# Mutations in a nanobody designed against serine acetyltransferase

Target, serine acetyltransferase from Vibrionaceae (possibly a single domain): MIHPIFIFIKRIFNIPSQISYKCKLGYKIRLPHKGDGVIISKYAEVGDNVTIYHQVTLGINENKNEIERKIIIGNDCYISVGAKIISCKLGDRVKVAPNKVIYFDCKSDVFVK

Starting nanobody, numbered sequentially along the chain: EVQLVESGGGVVQPGGSLRLSCAASGSIRNVLYMAWYRQAPGKQRELVALIFGDGKIKSADSVKGRFTISRVNAKDTVYLQMNSLRPEDTALYYCYMLRYSEGILLTYWGQGTLVTVSS

Backbone model:
Amino acid sequence: MIHPIFIFIKRIFNIPSQISYKCKLGYKIRLPHKGDGVIISKYAEVGDNVTIYHQVTLGINENKNEIERKIIIGNDCYISVGAKIISCKLGDRVKVAPNKVIYFDCKSDVFVK
Amino acid sequence: EVQLVESGGGVVQPGGSLRLSCAASGSIRNVLYMAWYRQAPGKQRELVALIFGDGKIKSADSVKGRFTISRVNAKDTVYLQMNSLRPEDTALYYCYMLRYSEGILLTYWGQGTLVTVSS
């Protein structure tokens, strides 16, 4: 059961704890539904004009060192609902299908189904 | 479109103080947070201090106890009070705003104001 206070606190306080204030964000990030359920690690570097749907996680593999933990999202990427991007690099204009779990690098202009 | 204009930089001796100002061309009410970053020559830009929309503050360990971020919503202005300045604080200081509007996260940067701490 999802606790109503958790949703209320997110919406009322606008707390970026779901999106780490230490991450690097580019210009004009589309974040529908106020990023409901979105988690962005401090290791994330997100480019410009990226779309991040709800319940997306930009997370880390704790077994990797500081450099390899980074999640790098190129410009103009489209990350569909519920996708999990774990300690890897996506090039520019990458599309990620809903609920996909990605822990490997993707070249630009790829659709990860 | 919001513009951020920093001021208050200058040359100061070690141990001195400066107060930086960041004037926004629009309301700073209801932004996710405002922040100060700095970039020393040859180094990456780093977060110095941040103030959330609810007034909660975070600061880099290197400036805790010496630098204080604050905001005055009526003036659409954010400040950085810098005390006990050290040579390693020499950098270009940037104002930053993170706003969420109509489904979009928007990031804004100022042009920077130079702080030089030298004997």

All structures and effects on binding were predicted computationally, not measured.

## 1. Binder positions 32 and 52

Glutamine in place of Leu32, with tyrosine in place of Phe52, left predicted binding about the same. In CDR1, Leu32 had no stable contact, and glutamine only grazed target residues Ile12 to Ile15. In CDR2, Phe52 had packed against the target's Tyr21, which the more polar tyrosine merely brushed. The starting design remained the parent.

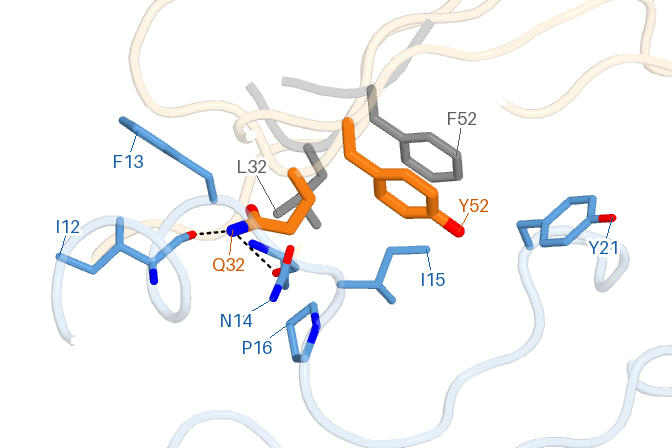
Glutamine at 32 and tyrosine at 52 near target Ile12 to Pro16 and Tyr21, with old side chains gray, new ones orange and target residues blue. Only one of the repeated predictions is pictured each time, with dashes for its possible hydrogen bonds; a bond that most other predictions lack is treated as absent in the text.

## 2. Binder positions 98 and 104

Tyrosine in place of Leu98, with methionine in place of Ile104, was a large predicted loss. These CDR3 residues had rested against the target's Leu25 and Lys28, respectively. No reliable pose emerged, leaving the cause unclear, and the parent was kept.

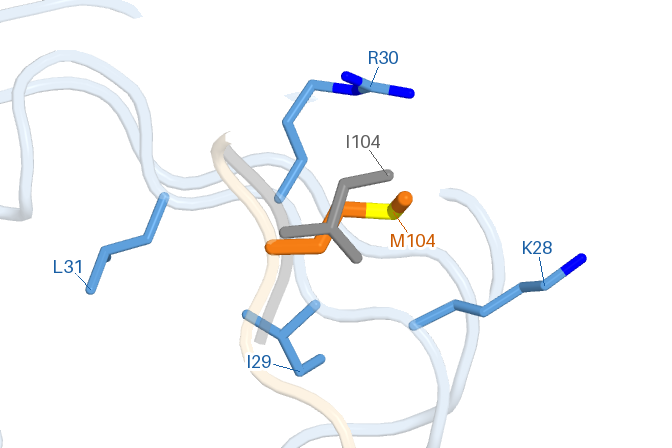
Methionine at 104 with target Lys28 to Leu31.

## 3. Binder positions 50 and 105

With isoleucine in place of Leu50 and alanine in place of Leu105, predicted performance fell far below the parent's. Leu50 (CDR2) had touched target Tyr21. Leu105 (CDR3) had packed against target Ile29 and Leu31 and hydrogen-bonded to Ile29, backbone to backbone. Alanine may have been too small for this hydrophobic patch, though the pose was uncertain.

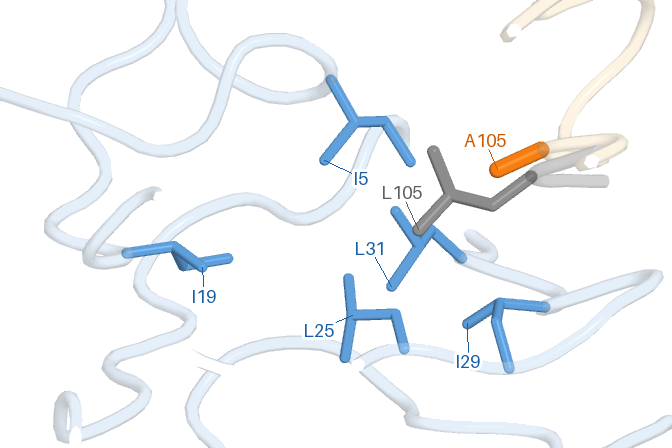
Alanine at 105 with target Leu25, Ile29 and Leu31.

## 4. Binder positions 105 and 106

Tyrosine in place of Leu105, with glutamate in place of Leu106, seemed to hurt predicted binding severely. Leu106 had lain against target Lys28. Glutamate could in principle pair with that lysine, but no dependable pose showed this. Lost hydrophobic contact or crowding by tyrosine may have contributed.

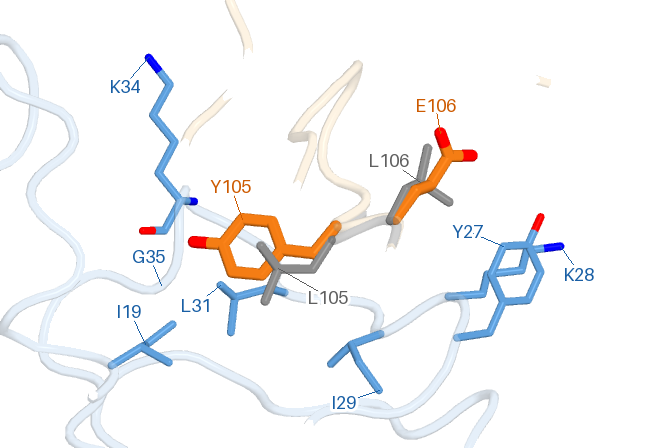
Tyrosine at 105 and glutamate at 106, overlaid on the parent's pose, with target Lys28, Ile29 and Leu31.

## 5. Binder positions 32 and 58

Serine in place of Leu32, with tyrosine in place of Lys58, was expected to make binding much worse. Only Lys58, in CDR2, had held a steady contact, against target Tyr21. The variant could not be placed reliably, and the contacts did not explain the decline.

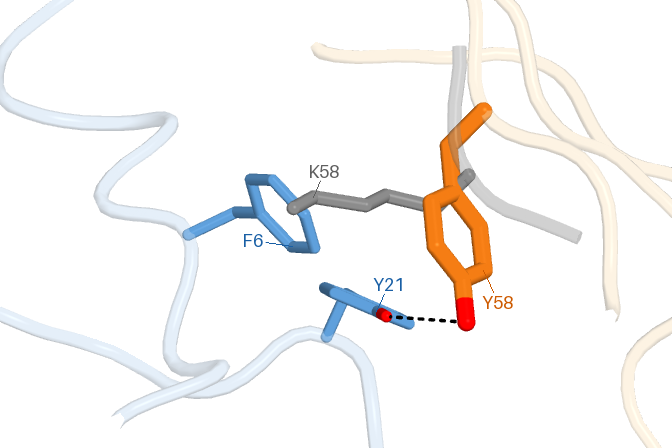
Tyrosine at 58 with target Phe6 and Tyr21.

## 6. Binder positions 58 and 103

Phenylalanine in place of both Lys58 and Gly103 amounted to a large computed loss, with no convincing pose. Gly103, in CDR3, had formed a main-chain hydrogen bond with target Leu31. Glycine permits backbone angles unfavorable for other residues, so a bulky replacement may have distorted the loop.

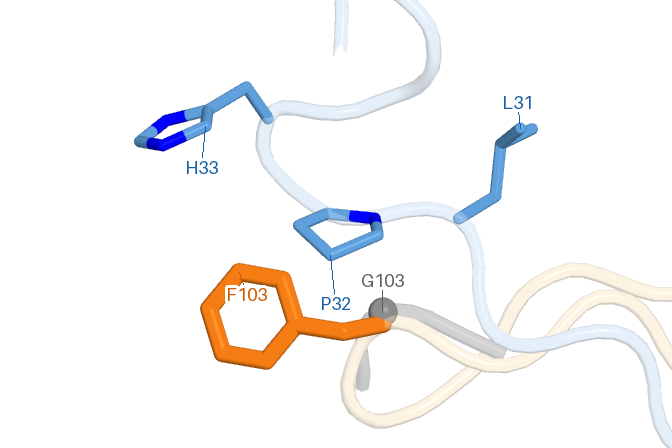
Phenylalanine at 103 with target Leu31, Pro32 and His33.

## 7. Binder positions 98 and 105

The candidate with tyrosine in place of Leu98 and phenylalanine in place of Leu105 performed far worse than the parent in prediction. The leucines had covered the target's Leu25, Ile29 and Leu31. Rigid rings may have fitted this aliphatic surface poorly, although no trustworthy pose confirmed it.

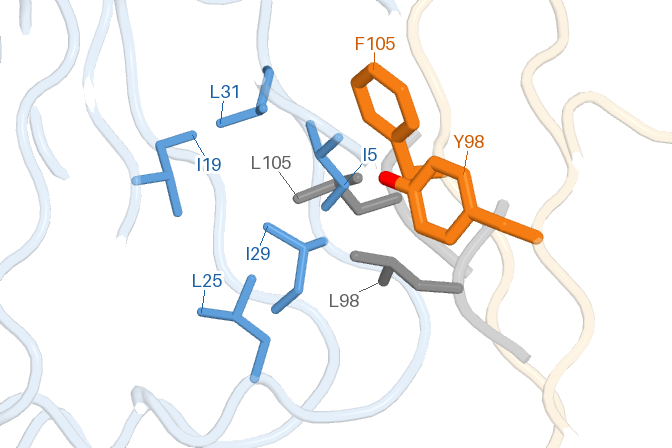
Tyrosine at 98 and phenylalanine at 105 with target Leu25, Ile29 and Leu31.

## 8. Binder positions 98 and 104

Valine in place of Leu98, with aspartate in place of Ile104, appeared very harmful to modelled binding and left the pose unresolved. Valine shortened the side chain that had reached target Leu25. As in candidate 4, an acidic residue at a position facing target Lys28 did not rescue the pair.

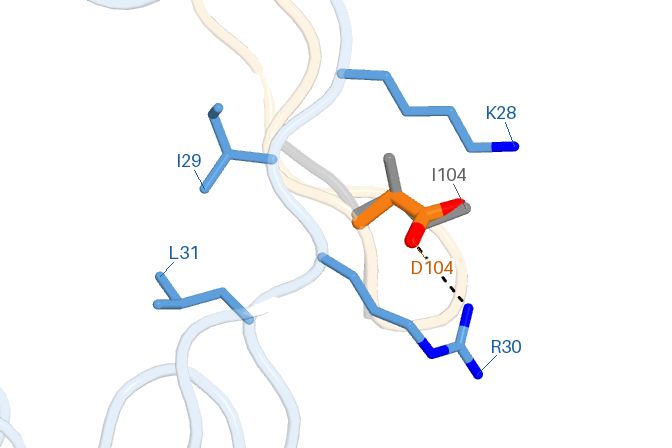
Aspartate at 104 with target Lys28 to Leu31.

## 9. Binder positions 98 and 105

Lysine in place of Leu98, with isoleucine in place of Leu105, was predicted to weaken binding. Lysine brought a charge to a position facing hydrophobic target Leu25, while isoleucine moved the branch point of residue 105 next to the backbone. Without a credible pose, neither could be singled out.

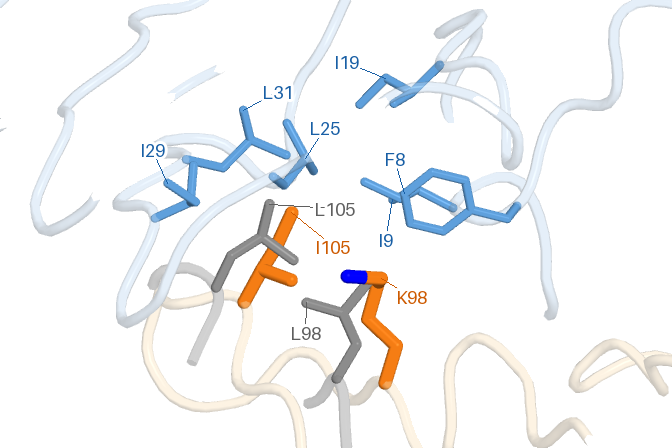
Lysine at 98 and isoleucine at 105 with target Leu25, Ile29 and Leu31.

## 10. Binder positions 50 and 105

Arginine in place of Leu50, with valine in place of Leu105, was a major predicted setback. The pose was indeterminate, but both mutations plausibly compromised nonpolar packing: arginine by adding charge near target Tyr21, and valine by offering less surface to target Ile29 and Leu31.

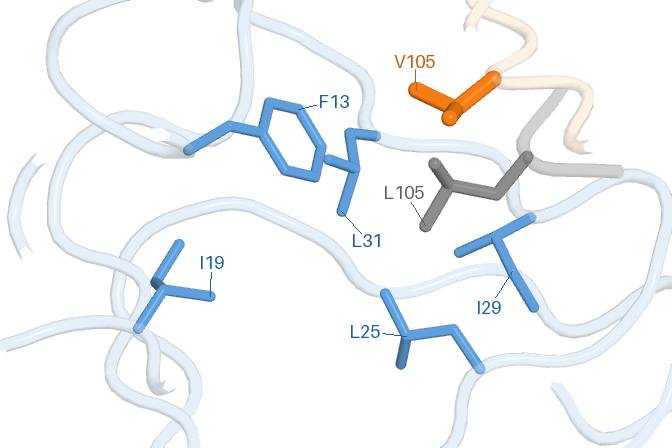
Valine at 105 with target Leu25, Ile29 and Leu31.

## 11. Binder positions 100 and 104

With aspartate in place of Tyr100 and tyrosine in place of Ile104, the candidate was predicted to underperform the parent. Tyr100, in CDR3, had packed against target Leu31 and Lys34 and hydrogen-bonded to their backbone. Aspartate was probably too short to do the same, though its placement was uncertain.

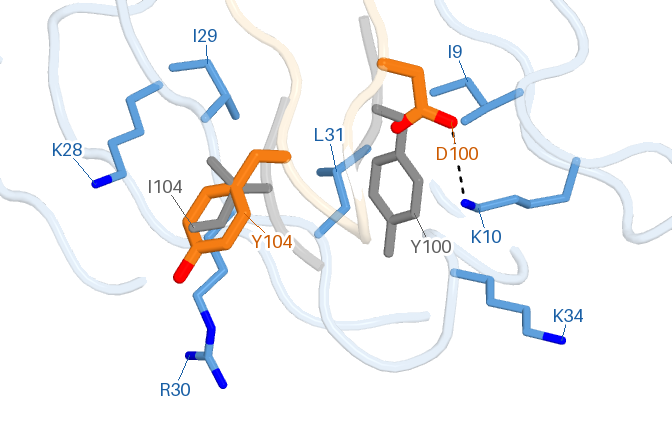
Aspartate at 100 and tyrosine at 104 with target Lys28, Leu31 and Lys34.

## 12. Binder positions 104 and 106

Threonine in place of Ile104, with tyrosine in place of Leu106, seemed to help predicted binding. Both retained contact with target Lys28, and Tyr106 also reached target Tyr27, although the binder's Leu98 lost contact with target Leu25. The ring's broader surface may explain the gain, but neither mutation was tested alone. This candidate became the parent.

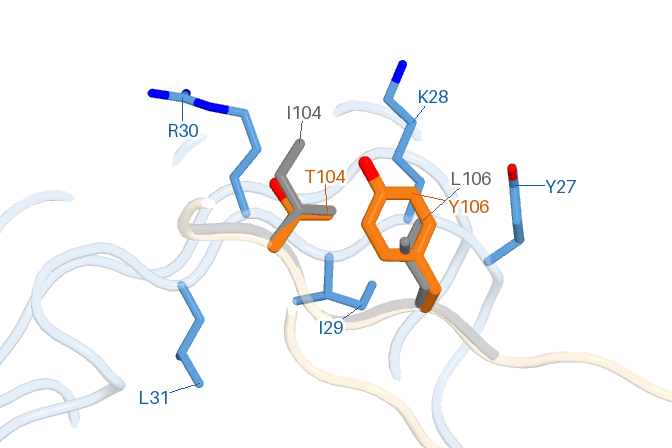
Threonine at 104 and tyrosine at 106 with target Tyr27 and Lys28.

## 13. Binder positions 100 and 105

Aspartate in place of Tyr100, with phenylalanine in place of Leu105, greatly weakened computed binding, and no reliable pose was found. In the new parent, Leu105 made backbone hydrogen bonds with target Lys28 and Ile29. Both replaced side chains had packed against target Leu31, so that residue may have lost its cover.

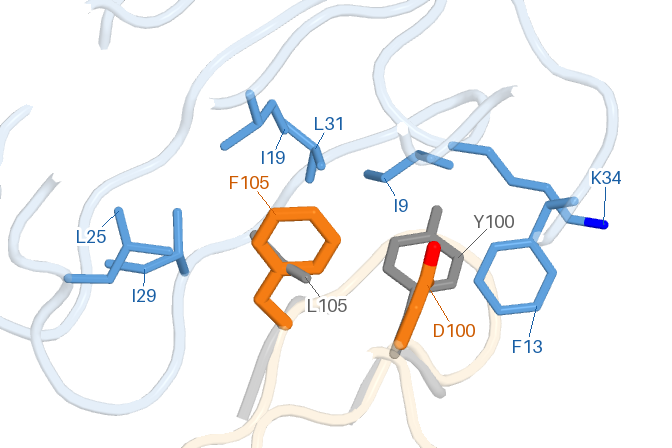
Aspartate at 100 and phenylalanine at 105, overlaid on the parent's pose, with target Ile29, Leu31 and Lys34.

## 14. Binder positions 100 and 105

Alanine in place of Tyr100, with isoleucine in place of Leu105, was a predicted loss. The pose shifted, and Ala100 touched target Phe13, giving up tyrosine's packing and hydrogen bonds. Ile105 kept the backbone bonds but packed against target Leu25 and Leu31, leaving Ile29. New contacts, from binder Tyr33 to the backbone of target Tyr21 and from binder Tyr108 to target Tyr27, apparently did not compensate.

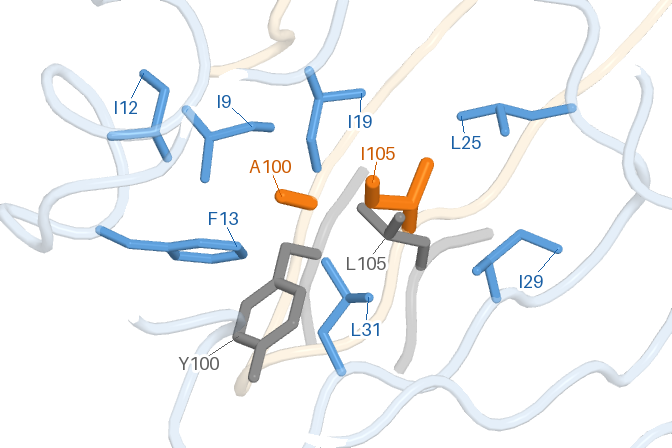
Alanine at 100 and isoleucine at 105 with target Phe13, Leu25, Ile29 and Leu31.

## 15. Binder positions 103 and 105

The candidate with tryptophan in place of Gly103 and asparagine in place of Leu105 fared far worse than the parent in the model, without a settled pose. Both positions had bonded to the target's backbone. Tryptophan may have strained that pairing, and polar asparagine probably suited target Ile29 and Leu31 poorly.

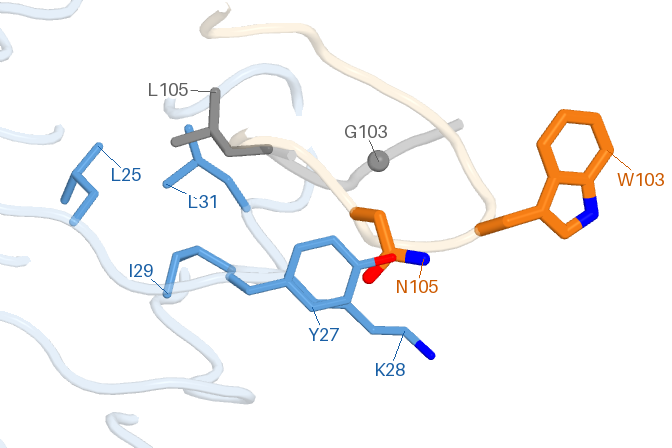
Tryptophan at 103 and asparagine at 105, overlaid on the parent's pose, with target Lys28, Ile29 and Leu31.

## 16. Binder positions 105 and 106

Isoleucine in place of Leu105, with phenylalanine in place of Tyr106, seemed to hurt predicted binding. Phe106 preserved the contacts with target Tyr27 and Lys28, whereas Ile105 again traded packing on target Ile29 for Leu25. The pose shifted, with binder Tyr108 reaching target Tyr27 and binder Tyr33 leaving target Tyr21. The recurring shift pointed to isoleucine's shape, although the missing hydroxyl could also have mattered.

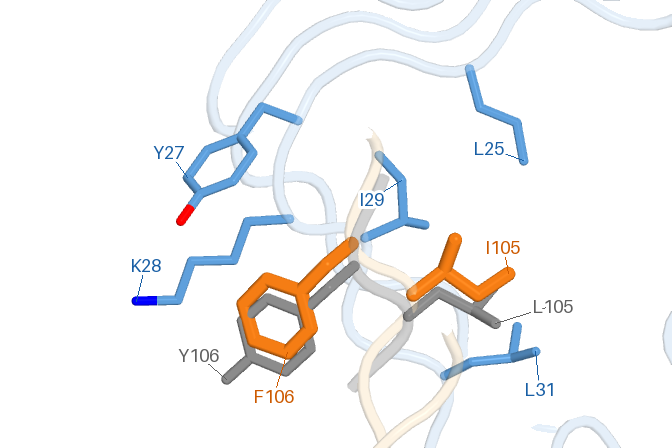
Isoleucine at 105 and phenylalanine at 106 with target Leu25, Tyr27, Lys28 and Ile29.

## 17. Binder positions 33 and 54

Tryptophan in place of Tyr33, with serine in place of Asp54, was predicted to improve binding. In CDR1, the larger ring kept contact with target Tyr21 and added Pro16, a helical residue whose ring packs well against aromatics. Binder Phe52 also reached Pro16, and binder Leu98 regained target Leu25. Position 54, in CDR2, made no stable contact before or after, suggesting, without proving, that tryptophan was responsible. Both mutations were retained.

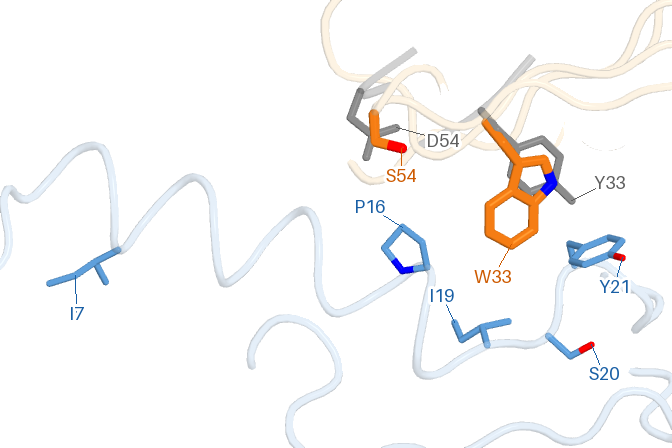
Tryptophan at 33 and serine at 54 with target Pro16 and Tyr21.

## Final design and interface preferences

Candidate 17, carrying Trp33, Ser54, Thr104 and Tyr106, was the best overall. It was predicted to bind far better than the starting design, with moderate confidence in its interface.

Final sequence: EVQLVESGGGVVQPGGSLRLSCAASGSIRNVLWMAWYRQAPGKQRELVALIFGSGKIKSADSVKGRFTISRVNAKDTVYLQMNSLRPEDTALYYCYMLRYSEGTLYTYWGQGTLVTVSS

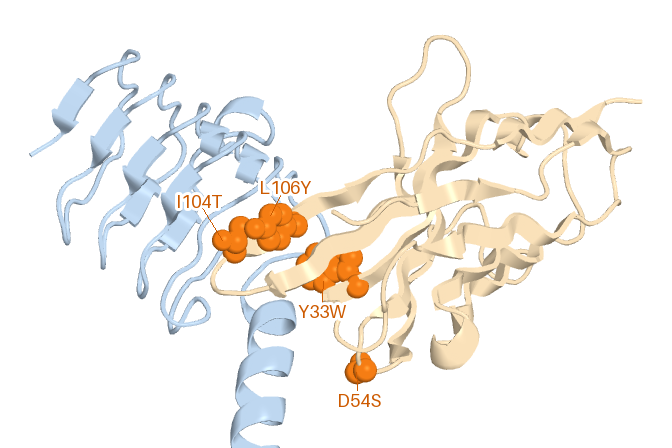
The final complex, with the target pale blue, the binder pale orange and side chains differing from the start as orange spheres.

The predictions favored a CDR3 running along the target's loop from Leu25 to Lys34, with binder Gly103, Leu105 and Thr107 hydrogen-bonded to its backbone. Leucine at 105 suited target Ile29 and Leu31, and tyrosine at 100 supplied both packing and hydrogen bonds at target Leu31 and Lys34. Threonine at 104 and an aromatic ring at 106 fitted around target Tyr27 and Lys28.

A further patch favored aromatic and aliphatic surface. Binder Trp33 and Phe52 spanned target Pro16 and Tyr21, with framework Leu47 and the CDR2 residues Leu50 and Lys58 also against Tyr21, and Leu32 against target Ile15 and Pro16.

The predictions disfavored replacing the binder's Leu105, even with isoleucine, or its Leu98 or Leu50. They also argued against shortening Tyr100, placing rings at 58 or 103, and introducing acidic residues at 104 or 106. Because mutations came in pairs, each of these preferences remained an inference.